# Refining an antibody Fv against a Brevundimonas MmcQ/YjbR family protein

The surface that this antibody comes to cover on its target, an MmcQ/YjbR family DNA-binding protein from Brevundimonas, consists of a helix, the loop that follows it and a little of a nearby strand. Acidic and hydrophobic side chains lie side by side along the helix. All structures and binding effects described here are computed rather than measured, and they may be mistaken.

Target sequence: MTRDEVRALLLSLPGVEDGVSYGEPSFKVAGKFFTWLRPKLDDSIVVHLDNLDERELLIEMDPATFHFTDHYRDHPIVLARIAAVDPVWLKAALERRWRKVAPKRLVKDYDAA

Starting Fv: VH: QVQLQESGPGLVKPSETLSLTCTVSGFSISNAIIHWVRQAPGKGLEWLGVIATDGRTGYNTPFTSRLTISVDTSKNQFSLKLSSVTAADTAVYYCARGRERAIDHWGQGTLVTVSS VL: EIVLTQSPDFQSVTPKEKVTITCRASQSVDNYLHWYQQKPDQSPKLLIKHISTLESGIPSRFSGSGSGTDFTLTINSLEAEDAATYYCQQQYTLPTTFGQGTKLEIK

This is the structural model for those sequences.
């Protein structure tokens, strides 16, 4: 994917707004932190996971796409290289995070559509 | 104690499909990674592919059109199918557990001979 | 694809000697370089992971070193039971690859 495609995917989720945090693109939903793009970390997107075992599987199965830095070691987060990440996988992963962060009404309206 | 056991027919005819099963025990299969590796008689190790328990796979480039790796979590079983076999596919076939981007436990291996 | 080249292909060695096996990668593999031992008619066994970390139960006479593209397996004071073929393996990227192997025989 390209950075613009990832941005479009993020903004396609209801209530997601773009911004900047520490000089890098950031995204919020209803004022709550959603995720980042990290150009400085090998042009990756931050992807929130359910647990650290999921990160291990992703990296073991696709180390060209998935990685992490020491900053994220103890957090259930993986970095996905934008150039290599599969769009279908990324959309599903971002939607799972969005459902956890977004207001319940917004999620309900989304599921009813 | 971690155990992996390969099983399947020892003889396969050319052009047919080689089919193997790996049965695992002694570790949680819920987040497991299993590699398949083969070794032709007197030769080195050749990586075939890998599967995660969620069904995601990765295949070595020469095998992408012929190789299928699958998992049945209810049986603690992983399966390998290699289609259109030739004598060049004669080898000992191993299943092995992935951990920390290394391969830490290997099955005993099963010899498959492709012969007319 | 990352090619691993081992040296030597074969070595006949005397017990108690120090043995060194090298593995050269076609590009950097970070610390995802591992060593396996395969005794005759047996499965491979992980000896050393991440360049230098010994697996549980592996004798301390085995050690690993190196960085970047050049890696070494060392056996201090070789024992007769160490007669085997040794493989390096990288998992920096998929496909994971193995070296061609180094066969050690005891004189």
């Amino acid at each position: 994917m390209t950075r613009d495609e990832v941005r479009a995917l993020l903004l396609s989720l209801p209530g997601v707004e773009d911004g900047v945090s520490y000089g890098e693109p950031s995204f919020k939903v209803a004022g709550k932190f959603f995720t980042w793009l990290r150009p400085k970390l090998d042009d990756s997107i931050v992807v929130h996971l359910d647990n650290l075992d999921e990160r291990e599987l992703l990296i073991e199965m696709d180390p060209a796409t998935f990685h992490f830095t020491d900053h994220y070691r103890d957090h259930p987060i993986v970095l996905a290289r934008i150039a290599a990440v599969d769009p279908v996988w990324l959309k599903a992963a971002l939607e799972r995070r969005w459902r956890k962060v977004a207001p319940k009404r917004l999620v309900k309206d989304y599921d009813a559509a | 104690q971690v155990q992996l056991q390969e099983s399947g027919p020892g003889l396969v005819k050319p052009s047919e499909t080689l089919s193997l099963t790996c049965t695992v025990s002694g570790f949680s299969i819920s987040n497991a990674i299993i590699h398949w590796v083969r070794q032709a008689p007197g030769k080195g190790l050749e990586w075939l592919g890998v599967i995660a328990t969620d069904g995601r796979t990765g295949y070595n480039t020469p095998f992408t059109s012929r190789l299928t790796i699958s998992v049945d979590t209810s049986k603690n079983q992983f399966s390998l199918k290699l289609s259109s076999v030739t004598a060049a596919d004669t080898a000992v076939y191993y299943c092995a557990r992935g951990r920390e981007r290394a391969i830490d436990h290997w099955g005993q291996g099963t010899l498959v001979t492709v012969s007319s | 694809e990352i090619v691993l080249t081992q040296s030597p292909d074969f070595q006949s060695v005397t017990p108690k000697e120090k043995v060194t096996i090298t593995c050269r990668a076609s590009q950097s593999v970070d610390n995802y370089l591992h060593w396996y031992q395969q005794k005759p008619d047996q499965s491979p066994k992980l000896l050393i992971k991440h360049i230098s970390t010994l697996e549980s139960g592996i004798p301390s006479r085995f050690s690993g070193s190196g960085s970047g593209t050049d890696f070494t397996l060392t056996i201090n004071s070789l024992e007769a039971e160490d007669a085997a073929t040794y493989y390096c393996q990288q998992q920096y990227t998929l496909p994971t690859t193995f070296g061609q192997g180094t066969k050690l025989e005891i004189k």

HC and LC mark residues of the antibody's heavy and light chains, numbered sequentially along each chain. Every trial is made from, and compared with, the working design, meaning the best so far. At first this is the starting Fv, which has no reliable pose on the target.

1. HC Arg56→Tyr + HC Ala102→Tyr has a negative predicted effect. These replacements put aromatic rings into CDR-H2 and CDR-H3, two of the binding loops. The antibody cannot be placed reliably before or after, so no contact explains the decline. The starting Fv remains the working design.

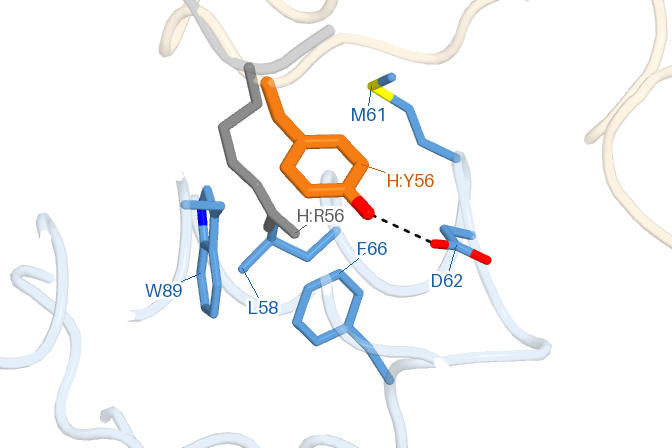
HC Arg56→Tyr near target Leu58, Met61, Asp62, Phe66 and Trp89, with the old binder laid onto the new pose (old side chain gray, new one orange, target residues blue). Dashes in these pictures mark polar contacts in a single prediction; the discussion ignores those that don't recur across predictions.

2. With HC Arg101→Tyr + LC Leu94→Phe, predicted affinity decreases. Rings replace a charged side chain in CDR-H3 and an aliphatic one in CDR-L3. The binding mode stays unresolved, leaving the cause unknown, and both replacements are dropped.

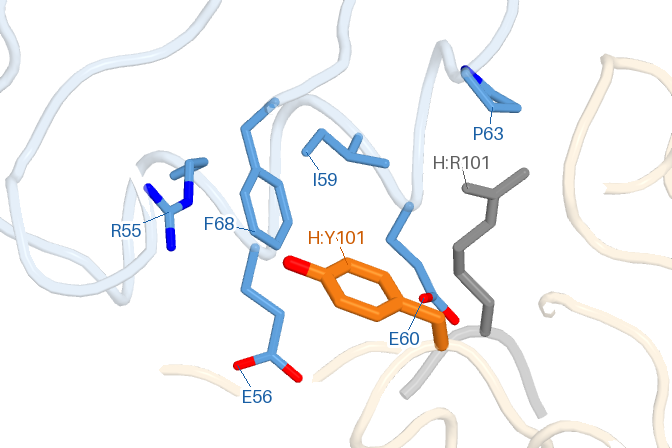
HC Arg101→Tyr with target Arg55, Glu56, Ile59, Glu60, Pro63 and Phe68.

3. HC Gly58→Ile + LC Gln91→Lys leaves predicted affinity about the same. Added bulk in CDR-H2 and a positive charge in CDR-L3 still yield no dependable pose. The working design is unchanged.

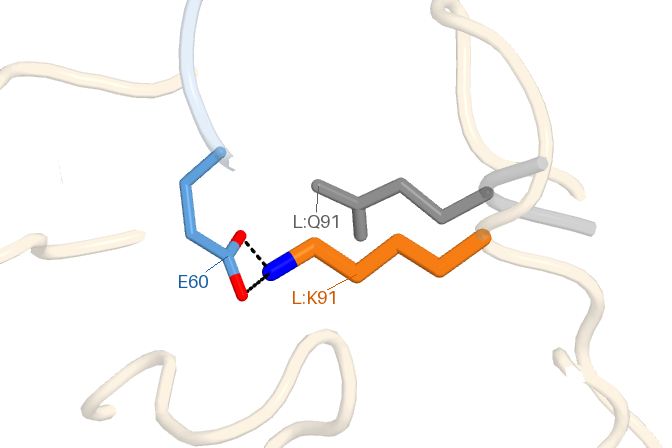
LC Gln91→Lys with target Glu60.

4. HC Ile33→Phe increases predicted affinity. The antibody now takes a defined position, with the new CDR-H1 ring lying against target Glu56, Leu57, Glu60 and Met61. A broad, nonpolar ring plausibly suits this helix face because it can cover both the hydrophobic residues and the carbon stems of the glutamates. As the only replacement, it earns the credit and is carried forward.

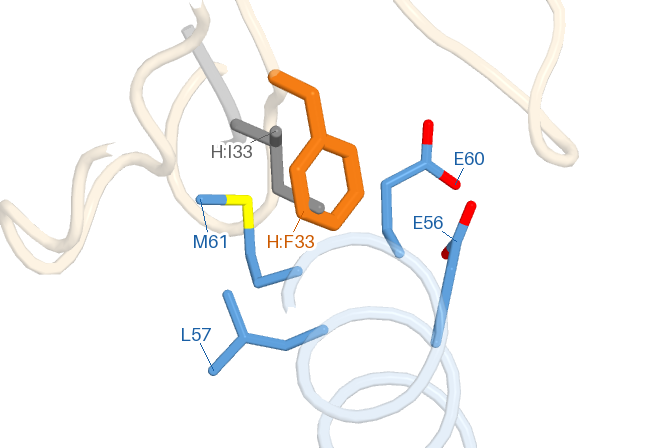
HC Ile33→Phe with target Glu56, Leu57, Glu60 and Met61.

5. For HC His35→Phe + LC Thr93→Tyr, the predicted effect is strongly negative. HC His35 in CDR-H1 has no persistent target contact, and LC Thr93 in CDR-L3 only grazes target Pro63, yet replacing them costs the defined pose. The larger rings may crowd the interface or disturb the loops, though either could be responsible. Neither is kept.

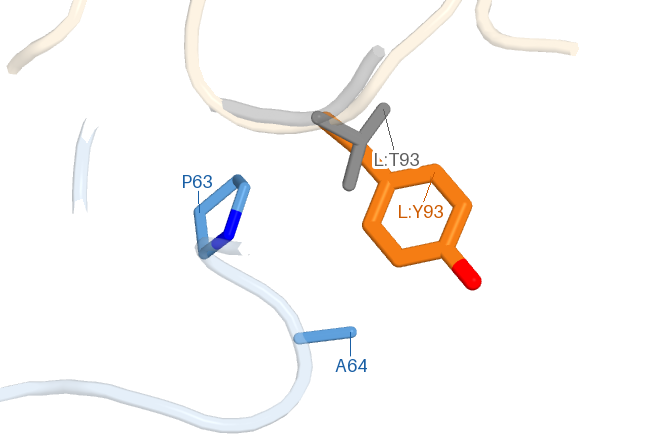
LC Thr93→Tyr with target Pro63 and Ala64, the variant laid onto the earlier design's pose.

6. HC Phe33→Met + HC Arg99→Glu sharply decreases predicted affinity. The variant has no trustworthy pose. Methionine is hydrophobic but lacks the flat ring that covers the helix, while the CDR-H3 replacement puts a negative charge where arginine brushes target Glu60. Poorer packing and charge repulsion are both plausible, and the pair is discarded.

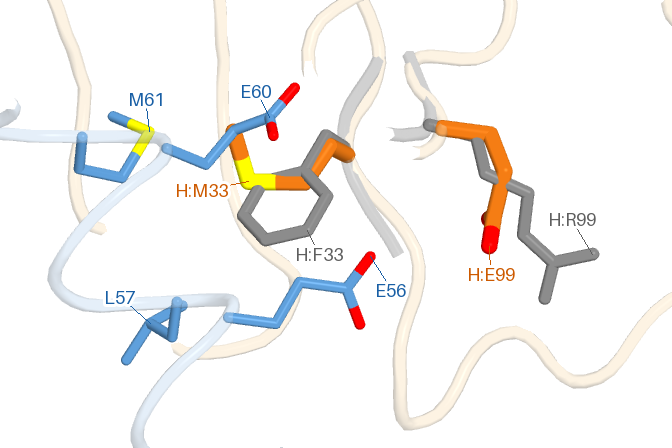
HC Phe33→Met + HC Arg99→Glu with target Glu56, Leu57, Glu60 and Met61, the variant laid onto the earlier design's pose.

7. HC Arg101→Leu + LC Gln91→Arg brings a large increase in predicted affinity. HC Leu101 keeps the old arginine's contacts, resting against target Ile59, Glu60 and Pro63 and hydrogen bonding through its backbone to Glu60. Where glutamine hardly reaches target Glu60, LC Arg91 forms a salt bridge with it and a hydrogen bond to its backbone. The positive charge seems better placed here, although the two replacements are not tested separately.

The surroundings also adjust. The HC Glu100 backbone bonds to target Glu60, LC Asp30 forms a salt bridge with target Arg81, and LC Tyr32 settles against target Pro63. Meanwhile HC Phe33 loses its packing with target Met61, as does HC Asp54 with target Leu57. Both replacements join the working design.

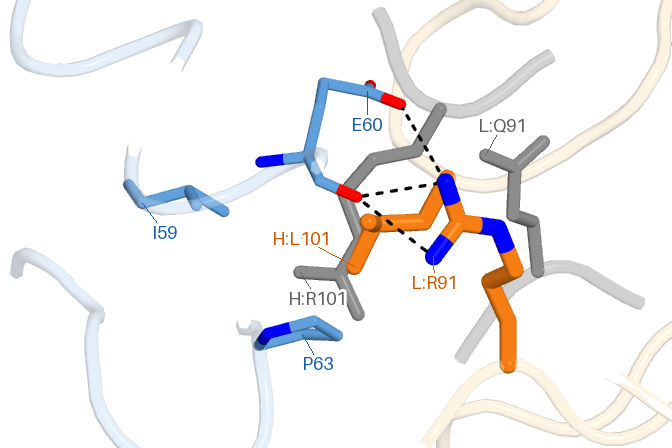
HC Arg101→Leu + LC Gln91→Arg with target Ile59, Glu60 and Pro63.

8. The predicted effect of HC Phe33→His + LC Tyr32→Gln is strongly negative. Histidine offers a smaller, more polar ring to target Glu56, Leu57 and Glu60. In CDR-L1, glutamine replaces a tyrosine that touches target Pro63 and hydrogen bonds to target Arg81. The pose becomes uncertain, possibly through either change, and the working design stands.

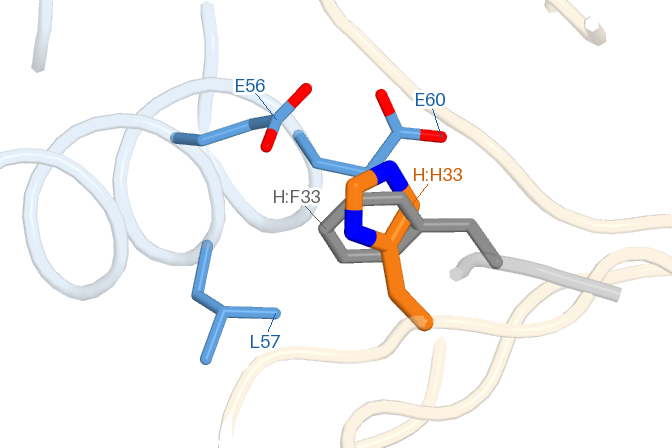
HC Phe33→His with target Glu56, Leu57 and Glu60.

9. With HC Gly98→Ser + LC Leu94→Ser, predicted affinity increases. Glycine makes no lasting target contact, whereas HC Ser98 adds a hydrogen bond from CDR-H3 to target Glu60. HC Asn31 also gains one to the backbone of target Asp53. LC Ser94 gives up the leucine's contact with target Met61, so the new bonds may outweigh the lost packing. Both serines are carried forward.

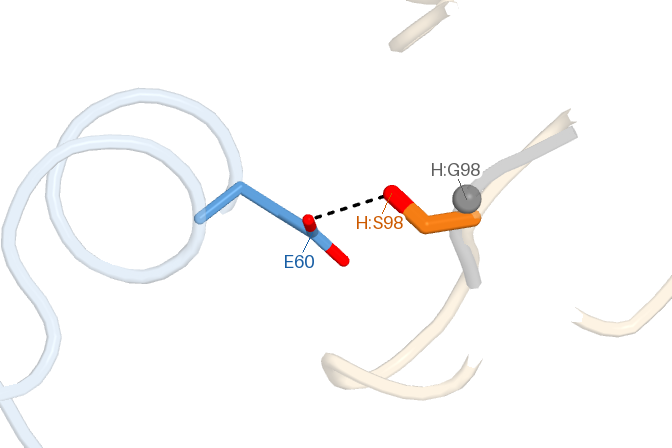
HC Gly98→Ser with target Glu60.

10. HC Phe33→Asn causes a large decrease in predicted affinity. Without the ring against target Glu56, Leu57 and Glu60, the antibody no longer finds a settled position. This trial isolates the site, and it agrees with the isoleucine, methionine and histidine variants in suggesting a need for a broad, nonpolar face. Phenylalanine stays.

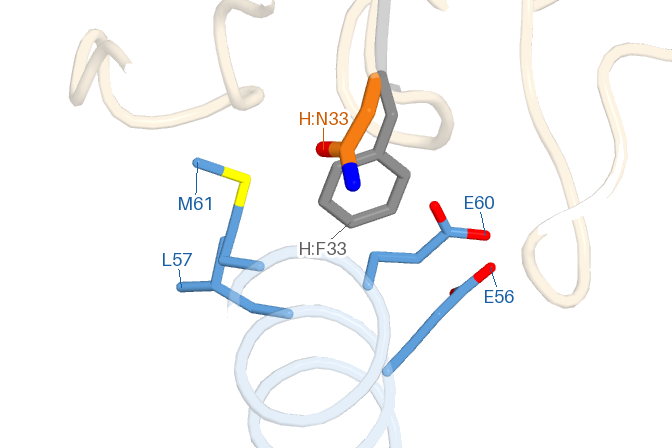
HC Phe33→Asn with target Glu56, Leu57, Glu60 and Met61, the variant laid onto the earlier design's pose.

11. HC Asp54→Leu + HC Arg99→Gln has a strongly negative predicted effect. In CDR-H2, leucine trades the aspartate's faint contact with target Leu57 for packing against target Asp53. Glutamine loses the arginine's light contacts with target Glu56 and Glu60. As in trial 6, HC Arg99 may supply more charge attraction than its contacts suggest, but neither trial isolates it. The pair is set aside.

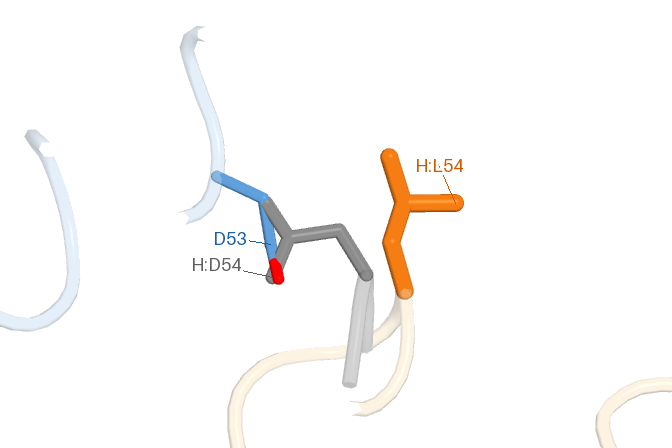
HC Asp54→Leu with target Asp53, the old binder laid onto the new pose.

12. For HC Asp54→Ser + LC Tyr92→Phe, the predicted effect is positive. Serine skims target Leu57 just as aspartate does. In CDR-L3, phenylalanine preserves both the packing and the backbone-to-backbone hydrogen bond with target Ala64. Elsewhere, HC Arg56 shifts from target Leu57 to Met61. These contacts do not clearly explain the gain, though removing a negative charge near an acidic helix may help. Both replacements are kept.

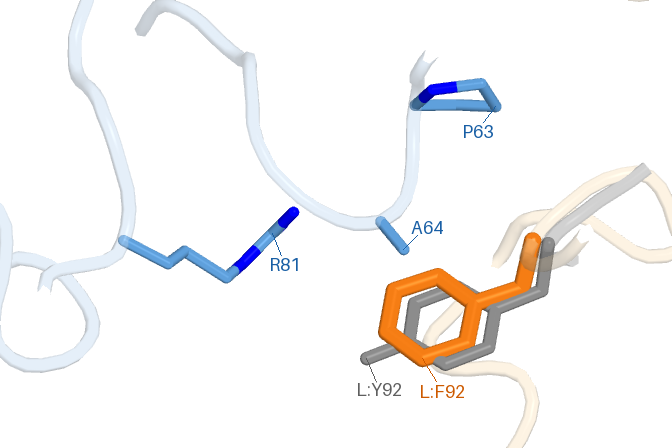
LC Tyr92→Phe with target Pro63, Ala64 and Arg81.

13. HC Asn31→Pro + LC Phe92→Ser decreases predicted affinity. Proline in CDR-H1 still leans on target Asp53 but cannot donate the asparagine's hydrogen bonds to that residue's backbone and to target Glu56. LC Ser92 loses the bond to target Ala64 and only brushes it and Pro63. The bond from LC Tyr32 to target Arg81 also disappears. Losses on both chains probably contribute, and the variant is dropped.

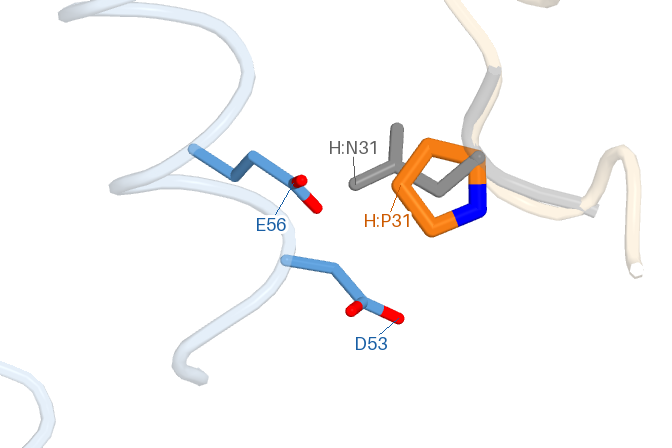
HC Asn31→Pro with target Asp53 and Glu56.

14. With HC Val50→Ser, predicted affinity decreases steeply. This CDR-H2 valine sits against target Met61, which serine scarcely reaches. The HC Glu100 backbone also loses its bond to target Glu60, while HC Asn31 gains one to target Asp53. Nonpolar packing here appears to support the wider interface, so valine remains.

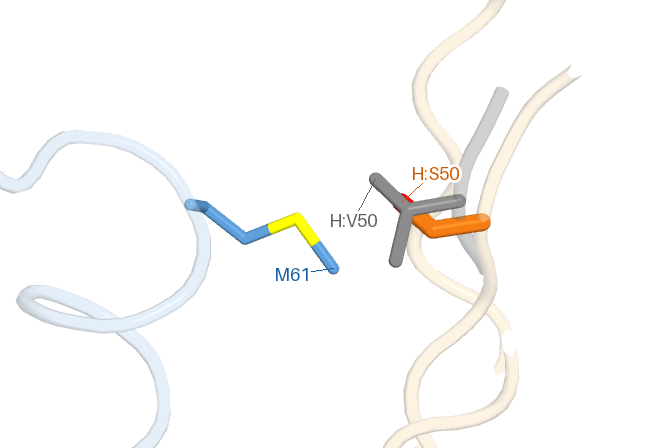
HC Val50→Ser with target Met61.

15. HC Arg56→Gln + LC Tyr32→Val is roughly neutral for predicted affinity. Glutamine keeps the contact with target Met61, which HC Phe33 now regains, while valine loses the hydrogen bond to target Arg81. That bond may be dispensable, or the changes may offset each other. The working design is retained.

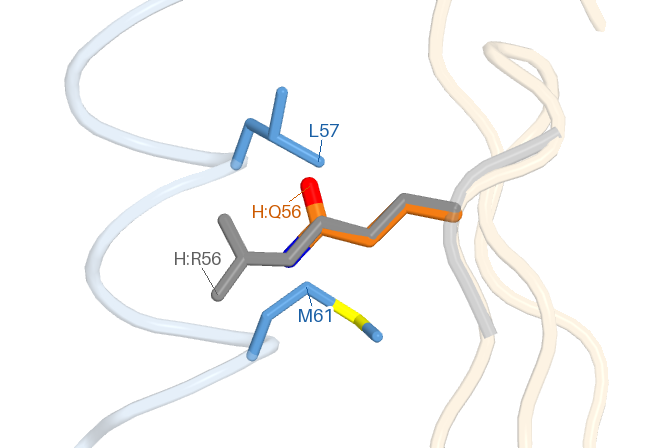
HC Arg56→Gln with target Leu57 and Met61.

The best design overall comes from trial 12, with a well-defined modelled interface and far higher predicted affinity than the start. It carries HC Ile33→Phe + HC Asp54→Ser + HC Gly98→Ser + HC Arg101→Leu + LC Gln91→Arg + LC Tyr92→Phe + LC Leu94→Ser.

Final Fv: VH: QVQLQESGPGLVKPSETLSLTCTVSGFSISNAFIHWVRQAPGKGLEWLGVIATSGRTGYNTPFTSRLTISVDTSKNQFSLKLSSVTAADTAVYYCARSRELAIDHWGQGTLVTVSS VL: EIVLTQSPDFQSVTPKEKVTITCRASQSVDNYLHWYQQKPDQSPKLLIKHISTLESGIPSRFSGSGSGTDFTLTINSLEAEDAATYYCQQRFTSPTTFGQGTKLEIK

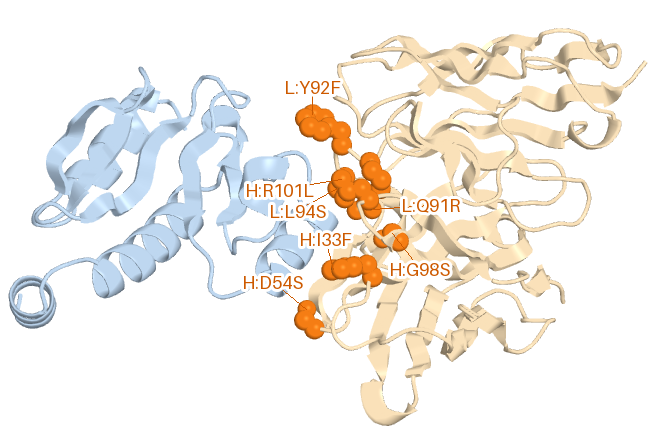
The whole final complex, with the target pale blue, the binder pale orange and side chains that differ from the start as orange spheres.

The predictions favor a binder that covers the target's helix with nonpolar side chains: phenylalanine at HC 33, valine at HC 50 against target Met61, and leucine at HC 101 against target Ile59 and Pro63. They also favor surrounding target Glu60 with polar partners, namely arginine at LC 91, serine at HC 98 and the CDR-H3 backbone. At the edges, the preferred design has a hydrogen bond donor at HC 31 for target Asp53 and Glu56, an aromatic residue at LC 92 against target Ala64, and an acid at LC 30 facing target Arg81.

The clearest things to avoid are small polar residues at HC 33 and HC 50. Paired replacements also argue, less firmly, against removing the positive charge at HC 99 or putting larger rings at HC 35 and LC 93.